The target is a DUF6455 domain-containing protein from Rhodobacterales.

Target sequence: MMKFGTYEAHARLVERMADALGVDLTERAQRGEDPSETEVRNRVHRCQGCTAPEACVTFLDRLAQAGDKAPSAPDFCRNRNELARLAAE

Starting antibody Fv, numbered sequentially along each chain: VH: EVQLVESGGGLVQPGGSLRLSCAASGFTFSDYYMNWVRQAPGKGLEWVGQIRDKARGSTTHYAESVKGRFTISRDDSKNSLYLQMNSLKTEDTAVYYCARSHAGPLPGLPYWGQGTTVTVSS VL: DIVMTQTPLSLSVTPGQPASISCKSSQSFLRRLLFASLNWVLQKPGQSPQRLIYELDKRYSGVPDRFSGSGSGTDFTLKISRVEAEDVGVYYCMQRFNRYTFGQGTKLEIK

Predicted structure:
Amino acid sequence: MMKFGTYEAHARLVERMADALGVDLTERAQRGEDPSETEVRNRVHRCQGCTAPEACVTFLDRLAQAGDKAPSAPDFCRNRNELARLAAE
Amino acid sequence: EVQLVESGGGLVQPGGSLRLSCAASGFTFSDYYMNWVRQAPGKGLEWVGQIRDKARGSTTHYAESVKGRFTISRDDSKNSLYLQMNSLKTEDTAVYYCARSHAGPLPGLPYWGQGTTVTVSS
Amino acid sequence: DIVMTQTPLSLSVTPGQPASISCKSSQSFLRRLLFASLNWVLQKPGQSPQRLIYELDKRYSGVPDRFSGSGSGTDFTLKISRVEAEDVGVYYCMQRFNRYTFGQGTKLEIK
């Protein structure tokens, strides 16, 4: 069983998923819309509770290889609803 | 398959103007950011600027070395990217590439055109 | 803006020997993102740039496993475990967090 349990590993997955959904992290930072430390920590902790981290990595790697974005996060993503709201803003 | 083809390069005098084009195919052009990157003879790569996708209003961002002189635009109905270069300097002599990206910073620049050459000299 | 500084600028390697290229950023990328968005690009002689490494250490499809990327903070490295003739060209590091910024390039040649 692959271990994806570290905070830093899941922080990377959260940011990769936001990127894959077309959340422009650079533009948001330029507008002063950085997430709070609490928001970041909550997203990472939700991701650490994920039961499908290997499927997540596969999904993200495929998109990154193609340089593509996805219309929505996979159903297993515990940040799905929050990231969908950010992508729509 | 993703294809990007630059055109419009040529010889121009300092102070002159030139317009480059990049024809895109193999993807939904309006959904992607597009970039111009240049390479002076015998030198390294230099990012010139970017135009964002349609959903983000096709806003632009430029390297300081070209700001105020170069304008990036796109025509999503023609799947085309443009670079209008004004007040050209000898330092602008380079091969110009178009390159596709998207909103996120992580995937880099996976697709590049073959380039078009601009020569600025008297 | 972030400046990317590559060393060495030129490298001559005997086939089969390792090569290592360093890239140093003037600032850490990590204020908002929790890891580096560093990429490596190869330009073979007479060709346009081609993708090599994304997200610090991930190889694009078709890139041989003798290429590896690593690093953290401001210090990054591309390694080629055994250089082959087809590896000649100029290697650029690139970051995209702020604006796209390239290193100066490292020319790899065969002795």

All structures and effects on binding are computed predictions, plausible guesses rather than measurements.

## Step 1: heavy Y32A

With heavy Y32A, predicted affinity falls below that of the starting design, our first reference. The tyrosine, in CDR-H1, hydrogen-bonds to target D68. Alanine has no hydroxyl to offer, which may explain the loss, although the variant cannot be placed reliably on the target.

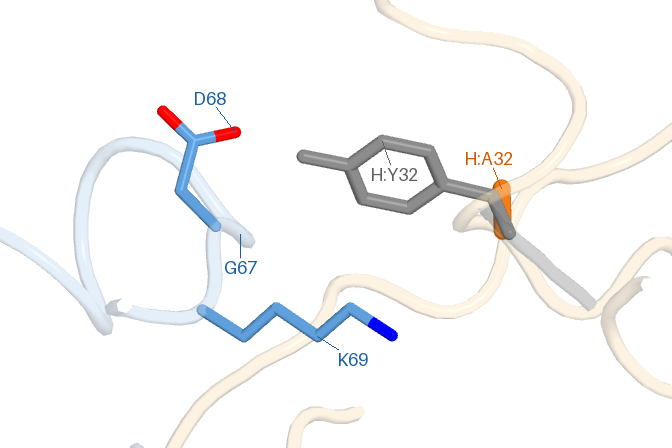
Heavy Y32A overlaid on the reference pose, with the old side chain gray, the new one orange, and target G67, D68 and K69 blue. The close-ups each come from a single predicted structure, whose polar contacts are dashed; the description keeps to bonds found in a majority of the models.

## Step 2: light S61G

Predicted binding, given light S61G, drops sharply. This CDR-L2 serine hydrogen-bonds through its backbone to target Q65. Glycine keeps those backbone atoms, so its flexibility may be the problem, but the new pose is too uncertain to tell.

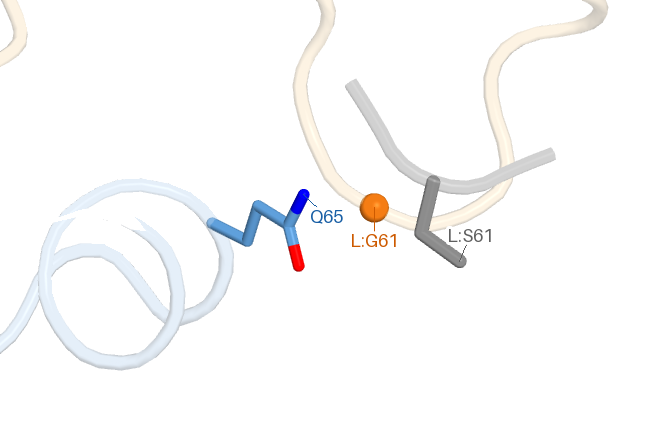
Light S61G beside target Q65.

## Step 3: light R32K and L34N

After light R32K and L34N in CDR-L1, the binder is expected to hold the target far more loosely than the reference does. Light R32 forms a salt bridge with target D34, bonds to the backbone of target L25 and lies against target A29. Light L34 rests on target A11, and its backbone bonds to target E15. No dependable pose emerges, and either substitution could be responsible.

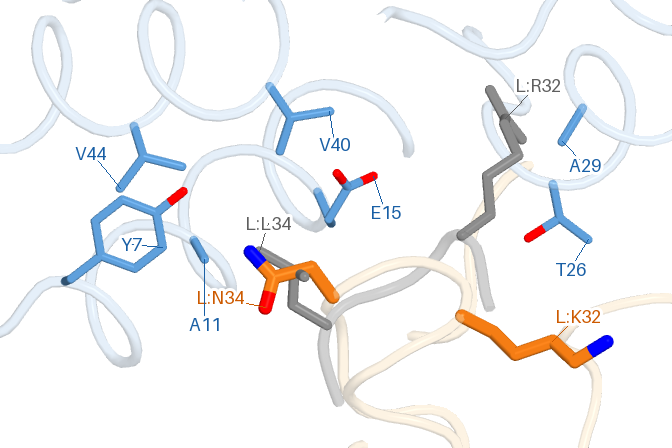
Light R32K and L34N with target A11, E15, T26 and A29.

## Step 4: heavy Y33R and light L34E

The variant with heavy Y33R and light L34E has much lower modelled affinity than the reference. Heavy Y33, in CDR-H1, sits against target D24 and hydrogen-bonds to it. Arginine may not reproduce that fit, while glutamate at light 34 could repel target E15. Both ideas are tentative, since the variant's placement is unresolved.

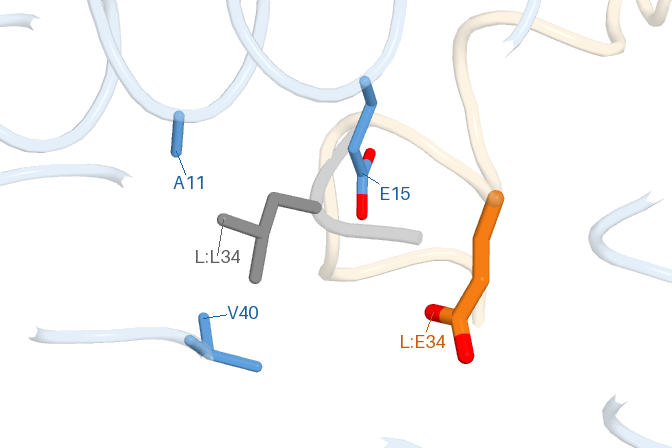
Light L34E overlaid on the reference pose, with target A11, E15 and V40.

## Step 5: light L33R

With light L33R, computed affinity falls steeply. The CDR-L1 leucine leans on target E15, so arginine might look like a natural partner. Yet no credible pose results, and the contacts do not explain why. An opposite charge nearby does not guarantee a salt bridge.

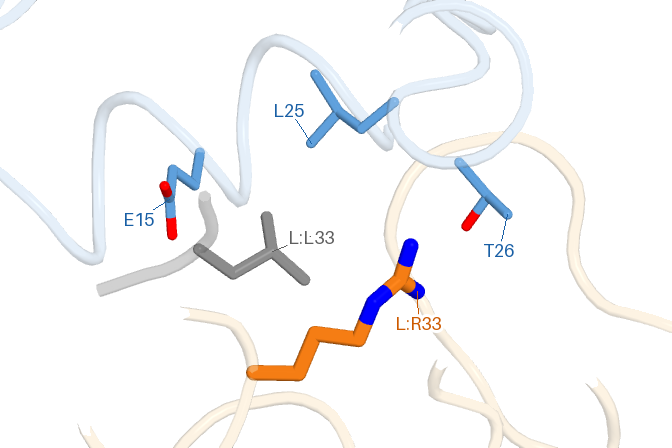
Light L33R overlaid on the reference pose, with target E15, L25 and T26.

## Step 6: heavy Y32K and L106Y

Given heavy Y32K and L106Y, predicted binding drops a long way. The tyrosine that bonds to target D68 is removed again, and a bulkier ring replaces the CDR-H3 leucine nestled against target R16 and D19. A lost bond or crowding could be at fault, but the pose is uncertain and the effects cannot be separated.

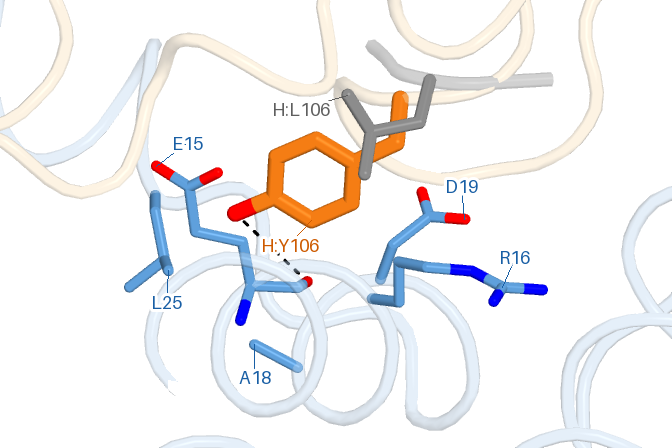
Heavy L106Y with target E15, R16 and D19.

## Step 7: heavy H102R

After heavy H102R, the binder is predicted to grip the target more tightly than the reference does. The CDR-H3 histidine simply rests against target D19. Arginine adds a salt bridge there, touches target A20 and hydrogen-bonds to the backbone of target D68. Its reach and charge apparently outweigh the loss of light L34's contacts with target A11 and E15. This variant replaces the starting design as the reference.

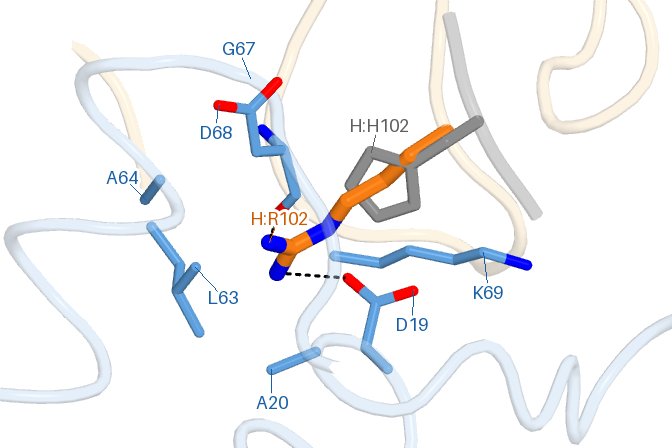
Heavy H102R with target D19, A20 and D68.

## Step 8: heavy R100N

The heavy R100N variant's expected affinity is far below the reference's. This CDR-H3 arginine forms a salt bridge with target D68 and bonds to the backbone of target A66 and G67. Short, neutral asparagine probably cannot sustain that network, though its own position remains unclear.

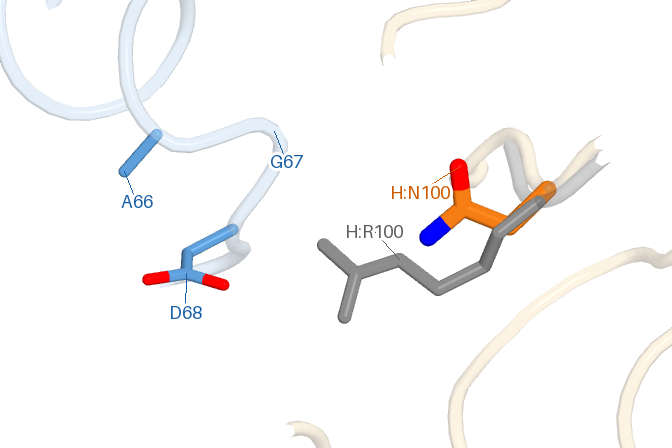
Heavy R100N overlaid on the reference pose, with target A66, G67 and D68.

## Step 9: heavy P105F and light R31G

With heavy P105F and light R31G, modelled affinity falls. The CDR-H3 proline only grazes the target, whereas phenylalanine meets target E15 and L25 and bonds through its backbone to target D19. Heavy R102 trades packing against target A20 for target D68, and light E55 loses its salt bridge with target R12.

Light position 31, in CDR-L1, makes no lasting contact in either form, but glycine could loosen the loop. Whichever substitution is responsible, new local contacts need not improve the whole interface.

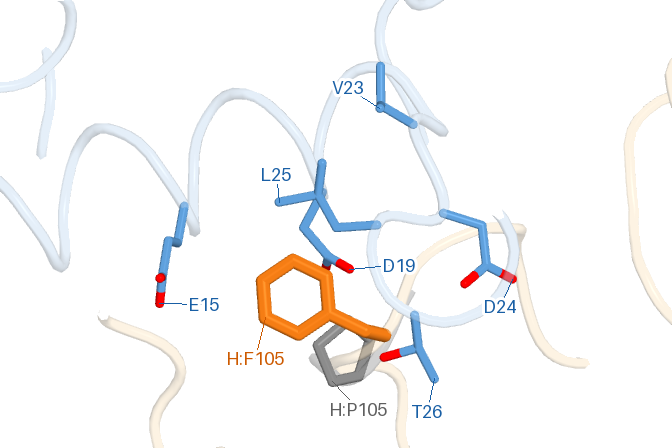
Heavy P105F with target E15, D19 and L25.

## Step 10: heavy R56S

Computed binding, given heavy R56S, drops greatly. The CDR-H2 arginine bonds to the backbone of target G22 and lies against target E27, though it is also near the like-charged target K69. Serine makes no stable contact, and heavy R52, R100 and R102 lose interactions too. The arginine's anchoring seems to matter more than any repulsion.

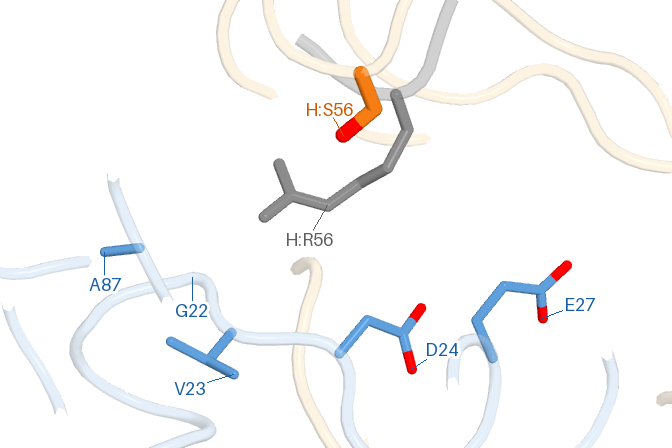
Heavy R56S with target G22, D24 and E27.

## Step 11: heavy G104L

After heavy G104L, the binder's predicted hold is much looser than the reference's. In the reference, this glycine's backbone hydrogen-bonds to target D24. Leucine may crowd the site or prevent a bend that CDR-H3 needs, but there is no trustworthy pose to confirm either.

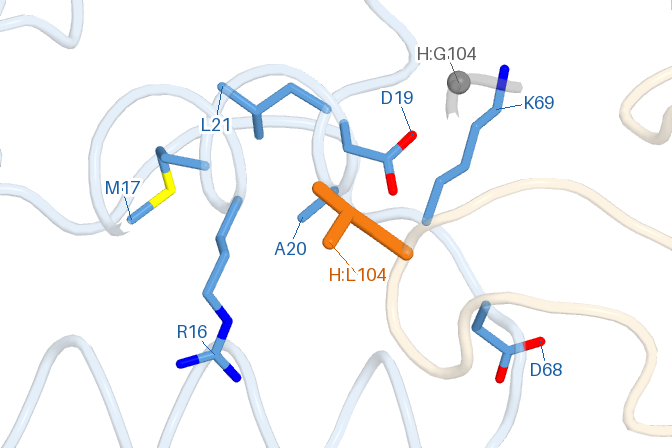
Heavy G104L overlaid on the reference pose, with target R16, D19, A20 and D68.

## Step 12: light Y54K

The light Y54K variant's computed affinity is far lower than that of the reference. This framework tyrosine covers target A64 and hydrogen-bonds to target Q65. Flexible, charged lysine is presumably a poor replacement for a flat ring with a polar tip, although the resulting arrangement is uncertain.

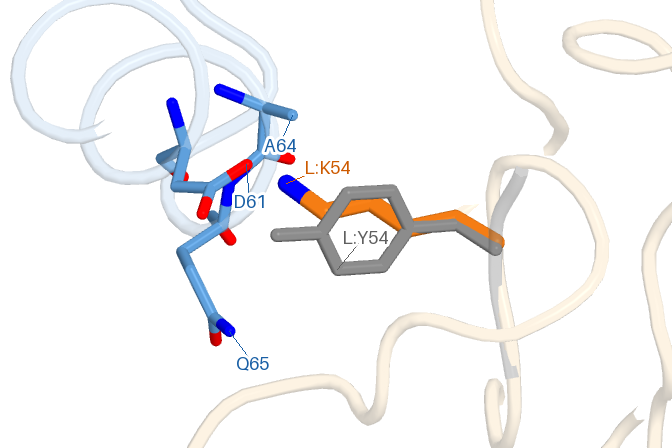
Light Y54K overlaid on the reference pose, with target D61, A64 and Q65.

## Step 13: heavy R52T and P107L

With heavy R52T and P107L, predicted affinity rises greatly. In CDR-H2, threonine gives up the arginine's contacts with target E27 and Q30. In CDR-H3, leucine keeps the proline's contact with target A64 and extends to target G67.

Elsewhere, heavy R56 gains a bond to the backbone of target A87, heavy R102 settles against target D68, and light N98 meets target Q30. This suggests a better overall seating, for which neither substitution can take sole credit. Both join heavy H102R in the new reference.

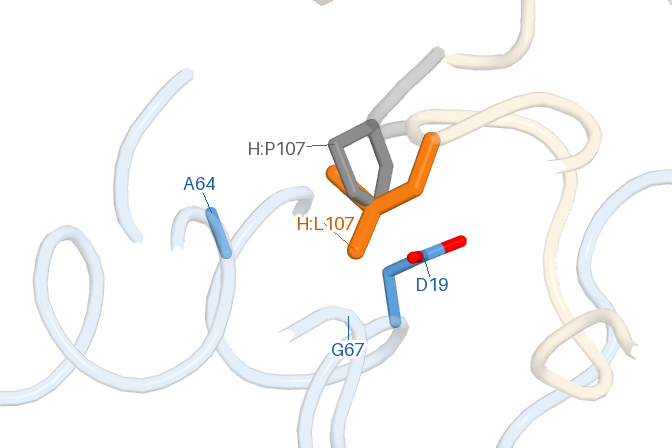
Heavy P107L with target D19, A64 and G67.

## Step 14: light A36R

Given light A36R, expected binding stays roughly level. The CDR-L1 alanine hardly reaches target E15, while arginine lies against target R12, bringing like charges together. Light R32 also gains contact with target V40, and light N98 a hydrogen bond to target Q30. Repulsion may cancel these gains, and the reference is unchanged.

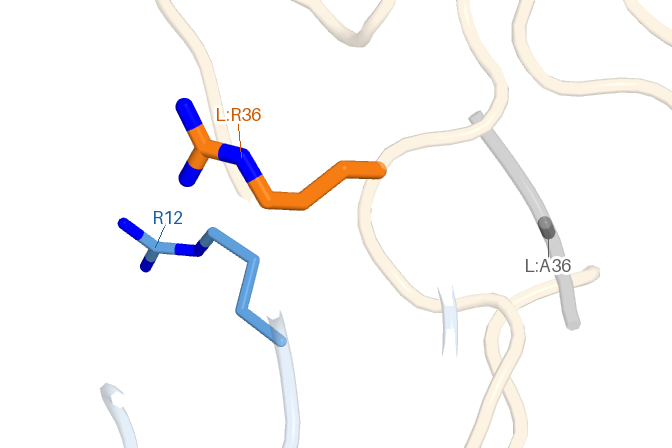
Light A36R beside target R12, with the reference binder overlaid on the new pose.

## Step 15: light Y60F

After light Y60F, the binder is modelled to hold on about as tightly as the reference does. The CDR-L2 tyrosine only brushes target A64 and Q65. Phenylalanine packs against target Q65, and heavy Y111 reaches target G67, but light Y54, R59 and S61 lose their hydrogen bonds to target Q65. The trade appears even, and the substitution is not kept.

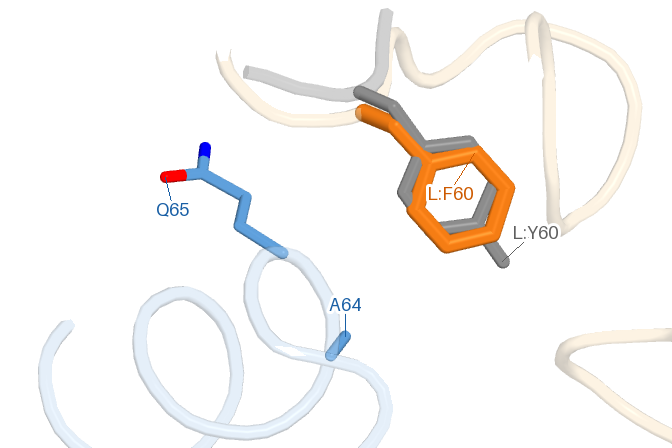
Light Y60F with target A64 and Q65.

## What the target wants

The best design overall comes from step 13. It carries heavy R52T, H102R and P107L, has a confidently modelled interface, and is predicted to bind far better than the start.

Final sequence: VH: EVQLVESGGGLVQPGGSLRLSCAASGFTFSDYYMNWVRQAPGKGLEWVGQITDKARGSTTHYAESVKGRFTISRDDSKNSLYLQMNSLKTEDTAVYYCARSRAGPLLGLPYWGQGTTVTVSS VL: DIVMTQTPLSLSVTPGQPASISCKSSQSFLRRLLFASLNWVLQKPGQSPQRLIYELDKRYSGVPDRFSGSGSGTDFTLKISRVEAEDVGVYYCMQRFNRYTFGQGTKLEIK

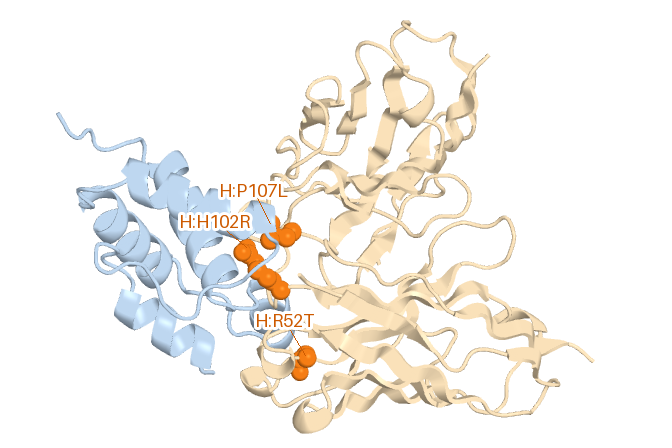
The final complex, with the target pale blue, the binder pale orange, and heavy R52T, H102R and P107L as orange spheres.

The predictions favor arginines at heavy 100 and 102, pairing with target D68 and D19 respectively while also bonding to the target backbone, and another at heavy 56 to reach the backbone of target G22 and A87. They favor tyrosines that combine packing with hydrogen bonding: heavy 32 at target D68 and K69, light 54 at target A64 and Q65, and probably heavy 33 at target D24. Leucines at heavy 106 and 107 supply packing, and threonine is accepted at heavy 52, though these positions are tested only in paired substitutions.

The predictions argue against shortening the anchoring arginines, replacing those tyrosines, adding bulk at heavy 104 or putting glycine at light 61. Light 32 to 34 also deserve caution: every variant altering them fares much worse, even though they are not among the final design's main contacts. Extra positive charge is no general remedy. It seems to help where its geometry suits an acidic partner, as at target D19, and brings no predicted gain beside target R12.